Mutating a nanobody against an Arsenophonus Tir chaperone family protein

The target is a Tir chaperone family protein from Arsenophonus, or possibly one domain of it. Its site consists mostly of strands with several aromatic residues, bordered by loops and part of a helix.

Target sequence: MHQLAIFHQKVSLLFNHIGLEPIEKTSKQEAFSLTIDNKFYFYLGLIDQFDWYIFTDLGHVNELTQKNITILSLLHFNNLTQLRWQPIAALNEEQHLILWVKLPLYEINTYEIIDTFELLLEKSEQCVAEK

Starting nanobody, 122 residues: QVQLVESGGGSAQPGGSLRLSCAVSGSIYSIVAMGWFRQAPGKQRELVARIISAGNQINYADSVKGRFTISRDNGWNTVYLQSNSLKPEDSAVYYCNVEDPLLALFGTGGYWGQGTQVTVSS

Predicted complex (target, then binder):
Amino acid sequence: MHQLAIFHQKVSLLFNHIGLEPIEKTSKQEAFSLTIDNKFYFYLGLIDQFDWYIFTDLGHVNELTQKNITILSLLHFNNLTQLRWQPIAALNEEQHLILWVKLPLYEINTYEIIDTFELLLEKSEQCVAEK
Amino acid sequence: QVQLVESGGGSAQPGGSLRLSCAVSGSIYSIVAMGWFRQAPGKQRELVARIISAGNQINYADSVKGRFTISRDNGWNTVYLQSNSLKPEDSAVYYCNVEDPLLALFGTGGYWGQGTQVTVSS
């Protein structure tokens, strides 16, 4: 089984959950983006034959802290979760808040994918001031 | 990596049309969105239109809605901006942009073209 086909299968499961069409069988794309409510943008991408990722960029930390989001609240996101693959809150080199998770291609089921995505979305909603 | 070349800019009369094109070459299988931004002298760069990979959803700036149309080819090699009913306030340098998740993740931004000038006579 080709790892690209498995990746497309996993992403299509998530697409179905949120009401999007599955990835076309002829696609060669190794990454995708999607939007929720035109407010949150998620990226999904194949890393290698074993792993893929989901992440979102929530914007510059200075803008977030001006809107009452604190570093302490971000650190709570990194506490131990009930998920098998723990999501991470981090800063990128431009000081943007990134929420990300690395996921396996093979040893993950549909419910685990959906639960992980929903947690990322929930935390994104908690961290971002309305625009 | 990814290289971007814009074309199709130039001068137009009010009410006229221009078709901007952006040719994308290199490692295209990781591109997840394509768009056009513009910057007038003394102003901040602003989004004009963007098309994203999931569902081919499209976003337009309110100022161009109904007048401009973004499209792409099936292979993500080219993105177009059909700019109709041009107004003097549309005058700006137009930049092609593509998004790659790894660039967003590491904070280096997306890939940008060099820009193409659009000038609408007053």
């Amino acid at each position: 089984m080709h790892q690209l086909a498995i990746f497309h299968q996993k992403v299509s499961l998530l697409f179905n959950h949120i009401g999007l069409e599955p990835i076309e069988k002829t696609s060669k794309q190794e990454a995708f983006s999607l939007t929720i409510d035109n407010k949150f943008y998620f990226y999904l991408g194949l890393i290698d034959q074993f792993d893929w990722y989901i992440f979102t960029d929530l914007g510059h930390v200075n803008e977030l802290t001006q809107k009452n989001i604190t570093i302490l609240s971000l650190l709570h996101f990194n506490n131990l979760t009930q998920l098998r693959w723990q999501p991470i809150a981090a800063l990128n080199e431009e000081q943007h808040l990134i929420l990300w998770v690395k996921l396996p291609l093979y040893e993950i089921n549909t419910y685990e994918i959906i639960d992980t995505f929903e947690l990322l979305l929930e935390k994104s909603e908690q961290c971002v001031a309305e625009k | 990596q990814v290289q971007l070349v814009e074309s199709g800019g130039g001068s137009a009369q009010p009410g006229g049309s221009l078709r901007l094109s952006c040719a994308v070459s290199g490692s295209i299988y990781s591109i997840v969105a394509m768009g056009w931004f513009r910057q007038a002298p003394g102003k901040q760069r602003e989004l004009v239109a963007r098309i994203i990979s999931a569902g081919n959803q499209i976003n337009y700036a309110d100022s161009v809605k109904g007048r401009f149309t973004i499209s792409r080819d099936n292979g993500w090699n080219t993105v177009y901006l059909q700019s109709n009913s041009l107004k003097p306030e549309d005058s700006a340098v137009y930049y092609c942009n593509v998004e790659d998740p790894l660039l967003a993740l590491f904070g280096t931004g997306g890939y940008w073209g060099q820009g193409t000038q659009v000038t609408v006579s007053s």

Numbering runs sequentially along each chain, without an antibody scheme. All structures and effects come from computer prediction, and nothing is measured in a laboratory.

The binder's CDR1 loop initially lies along target residues 28 to 33, CDR2 meets target residues 33 to 35, and CDR3 covers target Tyr43, Tyr53 and Phe55. Every mutation is in the binder, and each mutant is built on and compared with the current lead, at first the starting design.

What does p.Leu105Ile do in CDR3? Result: it is predicted to weaken binding. Binder Leu105 rests against target Phe55, and the mutant cannot be placed reliably. Isoleucine branches closer to the backbone and may fit less well, but no dependable contacts confirm this.

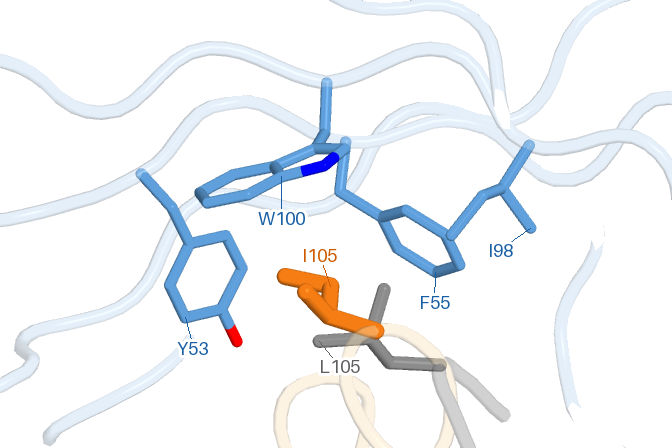
The p.Leu105Ile site with target Tyr53, Phe55, Ile98 and Trp100, showing the old side chain in gray, the new in orange and target residues in blue. In every panel, a dashed line is a polar contact in that particular model; the description keeps to bonds found in a majority of the models.

How does p.Tyr29His + p.Val32Met + p.Ser53His fare? Result: predicted binding is greatly reduced. Binder Tyr29 originally touches target Lys28 and Glu30, Val32 nestles among target Ala31, Phe32, Ser33 and Tyr43, and Ser53 hydrogen-bonds to the target Ser33 backbone. The mutant's placement is too uncertain to show which change is responsible.

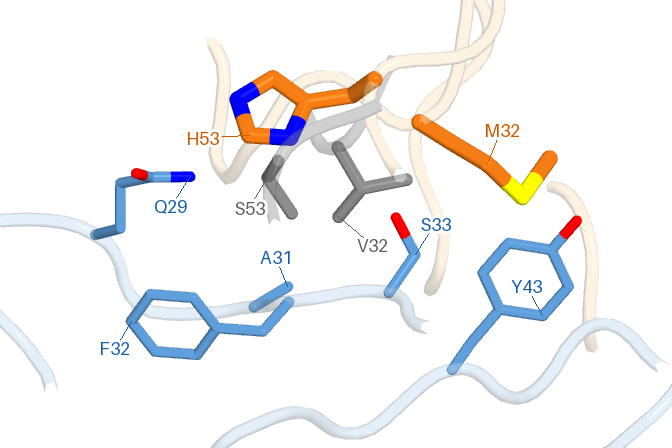
The p.Val32Met and p.Ser53His sites with target Ala31, Phe32, Ser33 and Tyr43.

What about a positive charge in CDR1, p.Tyr29Lys? Result: predicted binding is essentially unchanged. The lysine forms a salt bridge with target Glu30 but gives up the tyrosine's packing and its backbone hydrogen bonds to target Gln29 and Glu30. Gain and loss may cancel.

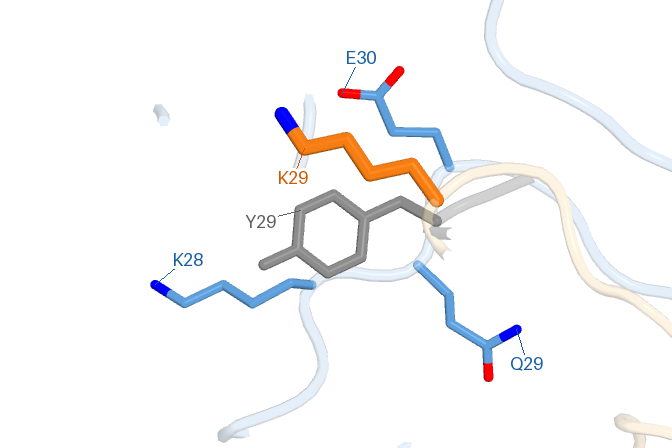
The p.Tyr29Lys site with target Lys28, Gln29 and Glu30.

What follows from p.Ala54Asn in CDR2? Result: it is expected to make little difference. Binder Ala54 touches target Phe15 and Leu34 and pairs backbones with target Ser33. Asparagine instead meets target Phe32 and still bonds to the Ser33 backbone. Binder Val32 and Ser53 lose their bonds to that serine, while binder Phe106 gains one to target Glu93, perhaps compensating.

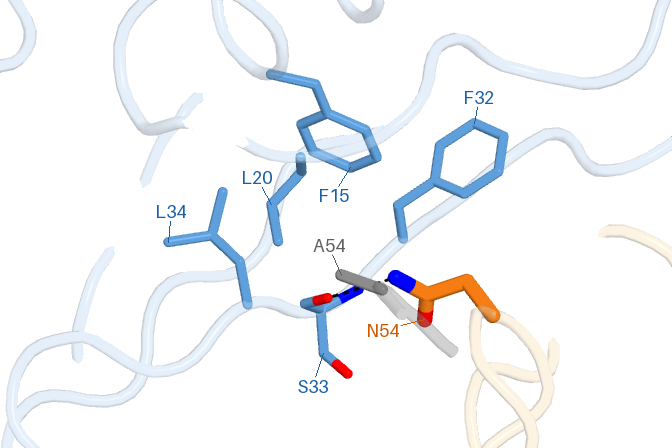
The p.Ala54Asn site with target Phe15, Phe32, Ser33 and Leu34.

Does p.Val32Ile + p.Phe106Leu matter? Result: predicted binding stays about level. Binder Ile32 keeps target Ala31, Phe32 and Tyr43 but loses Ser33. In CDR3, Leu106 pairs backbones with target Glu93, which the phenylalanine only grazes. This looks like a trade between loops.

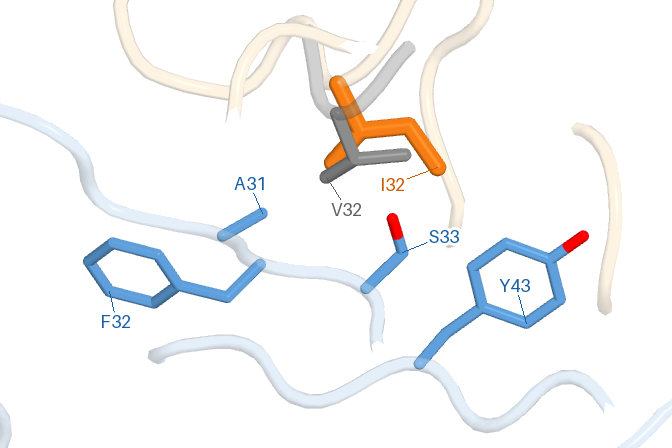
The p.Val32Ile site with target Ala31, Phe32, Ser33 and Tyr43.

How does p.Tyr29Arg compare? Result: no real change in binding is predicted. The arginine makes no lasting target contact, so the tyrosine's packing and backbone bonds vanish at no apparent cost. The tyrosine therefore seems dispensable.

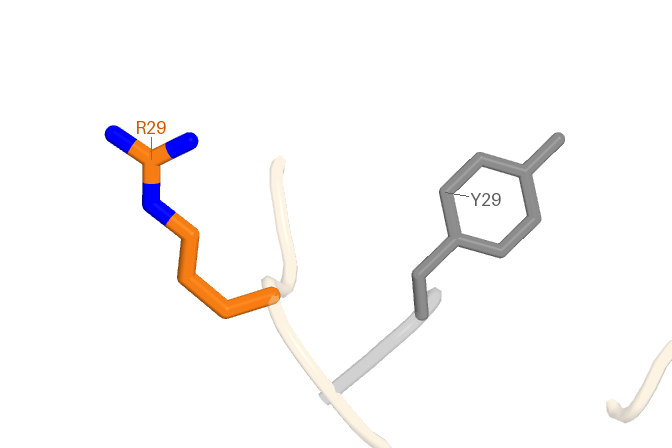
The p.Tyr29Arg site, with the old binder laid onto the new pose and no target residue close enough to draw.

What comes of p.Asn59Gln + p.Gly109Phe? Result: the pair is expected neither to help nor to hurt. In CDR2, the longer Gln59 hydrogen-bonds to target Asn38, which the asparagine only brushes. Binder position 109 in CDR3 makes no stable contact either way. An extra hydrogen bond evidently need not bring a net gain.

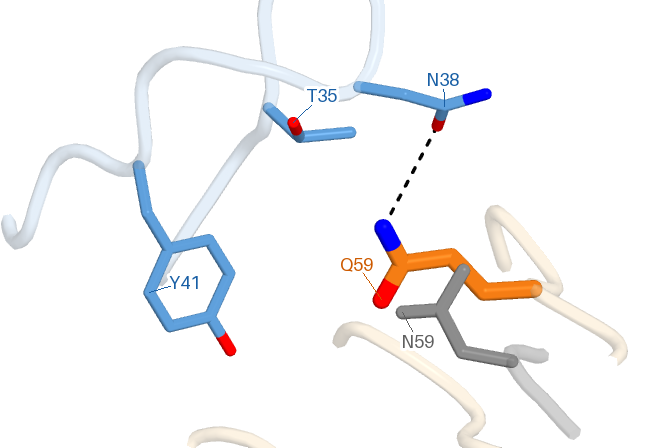
The p.Asn59Gln site with target Thr35, Asn38 and Tyr41.

What happens with p.Tyr29Phe + p.Ala54Gly? Result: predicted binding is improved, and this mutant becomes the current lead. Both positions keep their backbone hydrogen bonds, although Phe29 stops packing against target Glu30 and Gly54 leaves target Phe15 and Leu34. Binder Ile28 gains a backbone bond to target Gln29, and Leu105 reaches target Ile98. Trimming may let the loops settle, but the two effects cannot be separated.

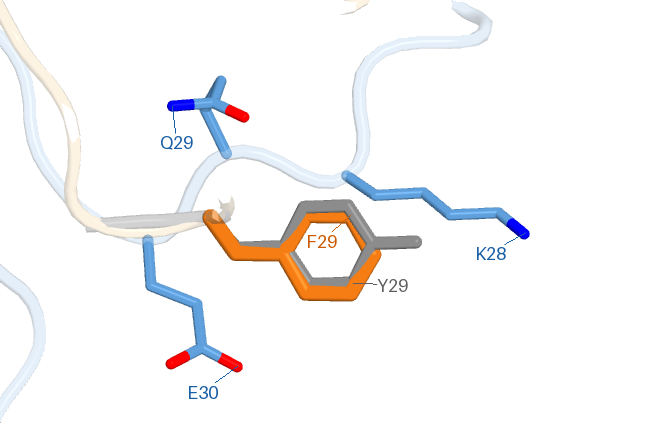
The p.Tyr29Phe site with target Lys28, Gln29 and Glu30.

And p.Phe29Ser + p.Ser30Asn, both in CDR1? Result: the pair is predicted to strengthen binding and is carried forward. Binder Ser29 exchanges contact with target Lys28 for Glu30 and retains the backbone bonds. Binder Asn30 lies against target Ala31, which the serine hardly reaches. A closer fit along the strand is plausible, and either mutation could supply it.

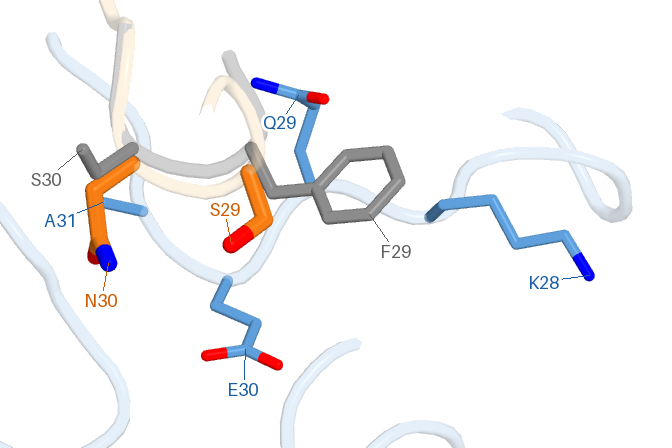
The p.Phe29Ser and p.Ser30Asn sites with target Lys28, Gln29, Glu30 and Ala31.

What is the effect of p.Ser29His + p.Ile52Trp + p.Phe106His? Result: predicted binding is about the same, so the current lead stays. Binder His29 adds contact with target Lys28, Trp52 in CDR2 trades target Leu34 and Thr35 for Ser33, Tyr41 and Tyr43, and position 106 remains marginal. The rings seem to be accommodated without net benefit.

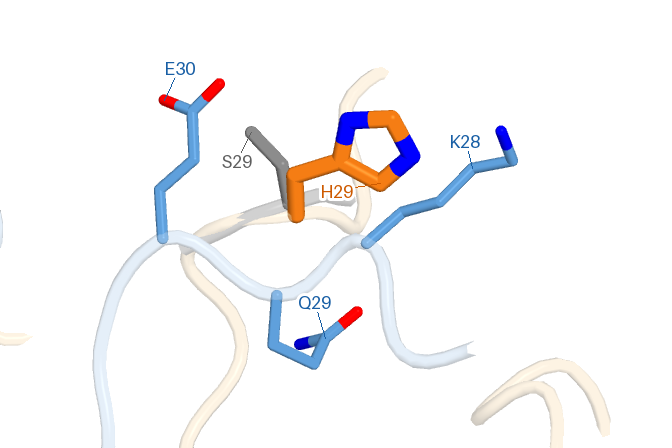
The p.Ser29His site with target Lys28, Gln29 and Glu30.

Where does p.Ala104Thr in CDR3 leave the design? Result: it is expected to help, giving a new current lead. Threonine keeps the alanine's backbone bond to target Asn92 and adds packing against target Tyr43, Phe55 and Asp57. Binder Phe106 also pairs backbones with target Glu93. The slightly larger side chain probably fills spare room beside the aromatic rings.

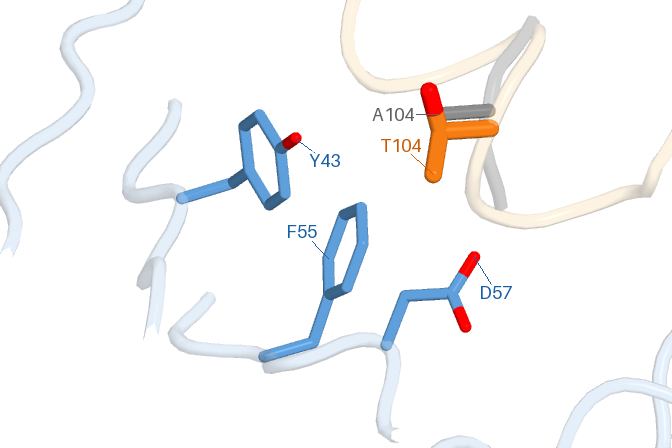
The p.Ala104Thr site with target Tyr43, Phe55 and Asp57.

What does p.Pro101Ala do in the same loop? Result: predicted binding hardly moves, and the mutation is not kept here. Proline sits against target Ala31, Tyr43, Tyr53 and Phe55, all of which alanine only skims. Binder Ser29 gains a backbone bond to target Ala31 and Glu99 leans against target Tyr43, possibly making up the difference.

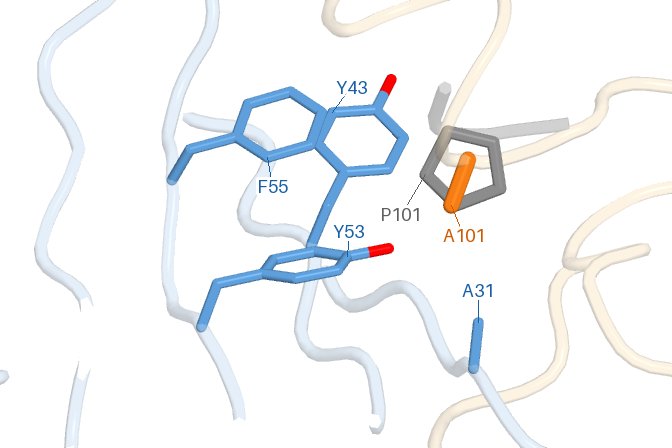
The p.Pro101Ala site with target Ala31, Tyr43, Tyr53 and Phe55.

How does p.Gly54Thr + p.Glu99Phe + p.Leu102Trp turn out? Result: it is predicted to weaken binding sharply. Binder Thr54 touches target Phe32 but loses the backbone pairing with target Ser33, to which binder Val32 also loses its bond. In CDR3, Phe99 replaces a hydrogen bond to target Tyr43 with packing, and Trp102 adds target Ile47 to its Tyr53 contact. The combined bulk may displace the binder from the strand.

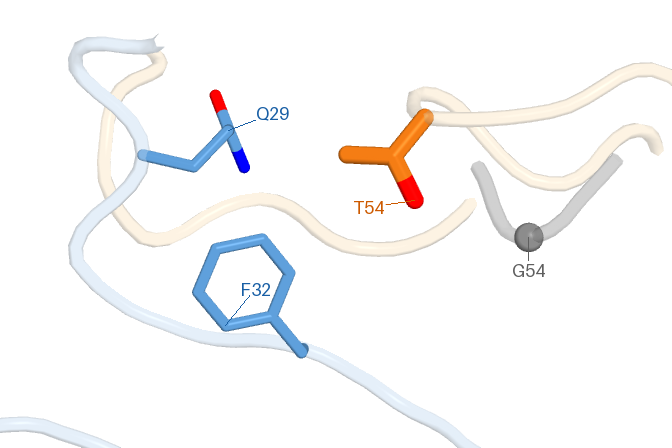
The p.Gly54Thr site with target Gln29 and Phe32, the old binder laid onto the new pose.

What about p.Pro101Val + p.Leu102Lys + p.Leu105Tyr, all in CDR3? Result: predicted binding is reduced. Binder Val101 and Lys102 both lose target Tyr53, although Leu103 takes up contact with it. Binder Tyr105 leaves target Phe55 for Glu93, and Thr104 loses Phe55 too. Poorer hydrophobic cover of that ring is a likely cause, though no mutation is isolated.

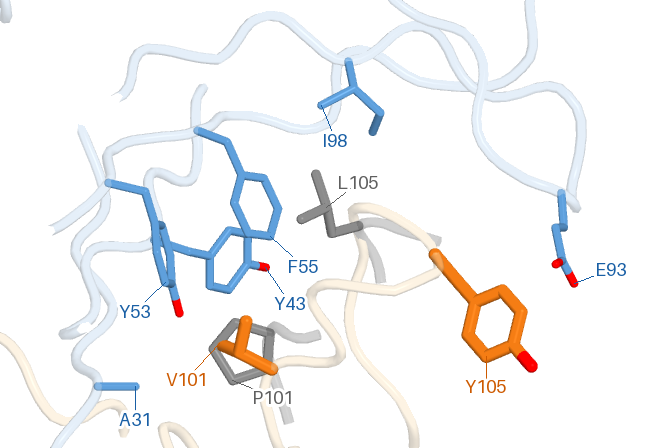
The p.Pro101Val and p.Leu105Tyr sites with target Tyr43, Tyr53, Phe55 and Glu93.

What does p.Ile52Leu + p.Ile58Thr + p.Pro101Ala bring? Result: this mutant is expected to help and takes over as the current lead. Binder Leu52 retains target Leu34 and Thr35 and adds Tyr41, while Thr58, previously out of contact, just brushes target Asn38. Ala101 again loosens its packing as binder Ser29 bonds to target Ala31. Since p.Pro101Ala alone is neutral, the gain probably involves the CDR2 changes.

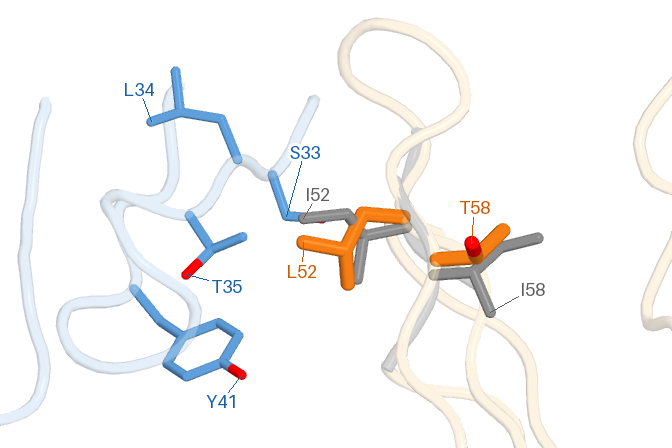
The p.Ile52Leu and p.Ile58Thr sites with target Ser33, Leu34, Thr35 and Tyr41.

How does p.Val32Ile + p.Asn59Ser perform? Result: it is expected to hurt. Binder Ile32 keeps all the valine's partners, and Ser59, like the asparagine, only grazes target Asn38. The contacts do not explain the decline.

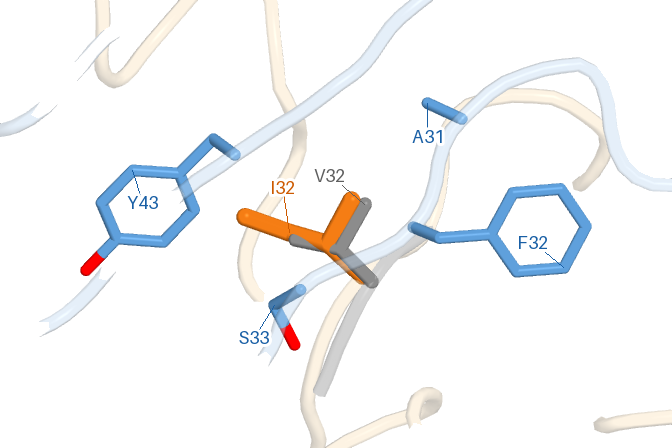
The p.Val32Ile site with target Ala31, Phe32, Ser33 and Tyr43.

What happens with p.Asn30Tyr + p.Gly54Gln + p.Phe106Leu? Result: predicted binding falls steeply. Binder Tyr30 moves from target Ala31 to Glu30. Gln54 abandons the Ser33 pairing to reach target Phe15, Leu20 and the Glu21 backbone, while Leu106 preserves the bond to target Glu93. Binder Ile28 and Ser29 lose their bonds to target Gln29, suggesting that the new contacts cost the loops their alignment.

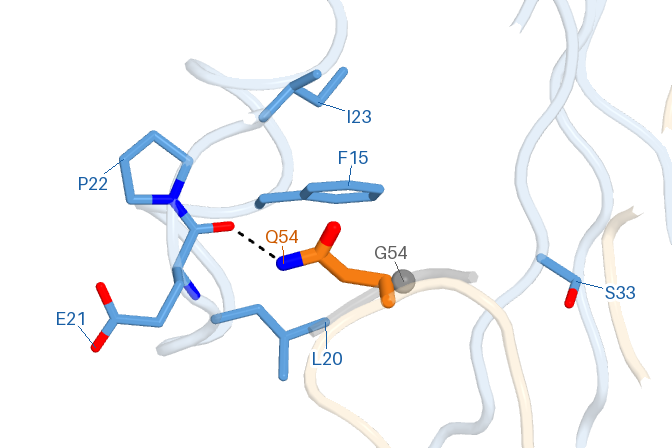
The p.Gly54Gln site with target Phe15, Leu20, Glu21 and Ser33.

And p.Ser29Gly + p.Val32Gln + p.Ala33Val in CDR1? Result: it is expected to hurt badly. Binder Gly29 loses the serine's backbone bonds to target Gln29, Glu30 and Ala31. Gln32 keeps most of the valine's contacts and bonds to the target Phe32 backbone, while position 33 stays peripheral. Added flexibility and a polar group in a hydrophobic spot may together unsettle the loop.

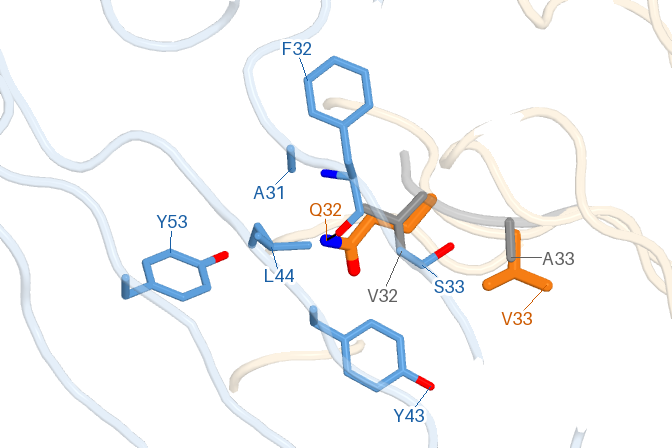
The p.Val32Gln and p.Ala33Val sites with target Ala31, Phe32, Ser33 and Tyr43.

The best design overall is the lead that carries p.Tyr29Ser + p.Ser30Asn + p.Ile52Leu + p.Ala54Gly + p.Ile58Thr + p.Pro101Ala + p.Ala104Thr. Its predicted binding is far better than the start's, and its interface is modelled with confidence.

Final sequence: QVQLVESGGGSAQPGGSLRLSCAVSGSISNIVAMGWFRQAPGKQRELVARILSGGNQTNYADSVKGRFTISRDNGWNTVYLQSNSLKPEDSAVYYCNVEDALLTLFGTGGYWGQGTQVTVSS

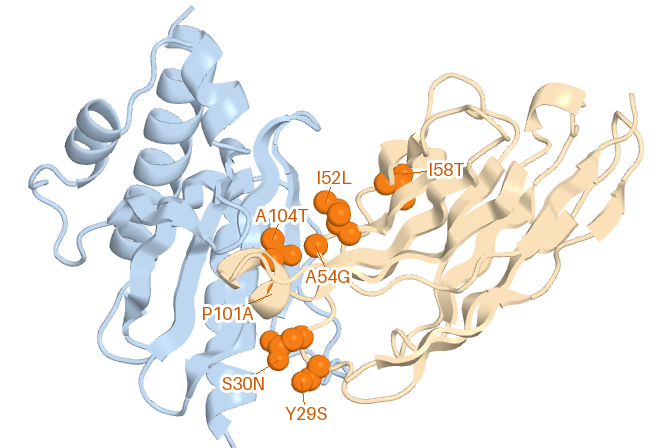
The whole final complex, with the target pale blue, the binder pale orange and side chains that differ from the start as orange spheres.

What, then, does this target want? The predictions favor a binder that follows target Gln29 to Ser33 with backbone hydrogen bonds, using binder residues 28 to 32 and 54. Serine at 29, asparagine at 30 and glycine at 54 suit this arrangement, although position 29 tolerates varied side chains. Compact, hydrophobic Val32 fits against target Ala31, Phe32 and Tyr43, and Leu52 spans target Leu34, Thr35 and Tyr41. From the framework, binder Arg72 forms a salt bridge with target Glu24 and Trp76 touches target Gln29, though neither is tested by mutation.

On the target's aromatic patch, the predictions favor binder Leu102 against Tyr53, Leu105 against Phe55, and threonine at 104 against Tyr43 and Phe55, with backbone bonds to target Asn92 and Glu93 alongside. Position 101 accepts proline or alanine.

The predictions argue against isoleucine at binder position 105. Less certainly, because these come in combinations, they disfavor longer side chains at 32, threonine or glutamine at 54, and changes that uncover target Phe55. An added salt bridge, hydrogen bond or aromatic ring is not by itself enough to improve predicted binding.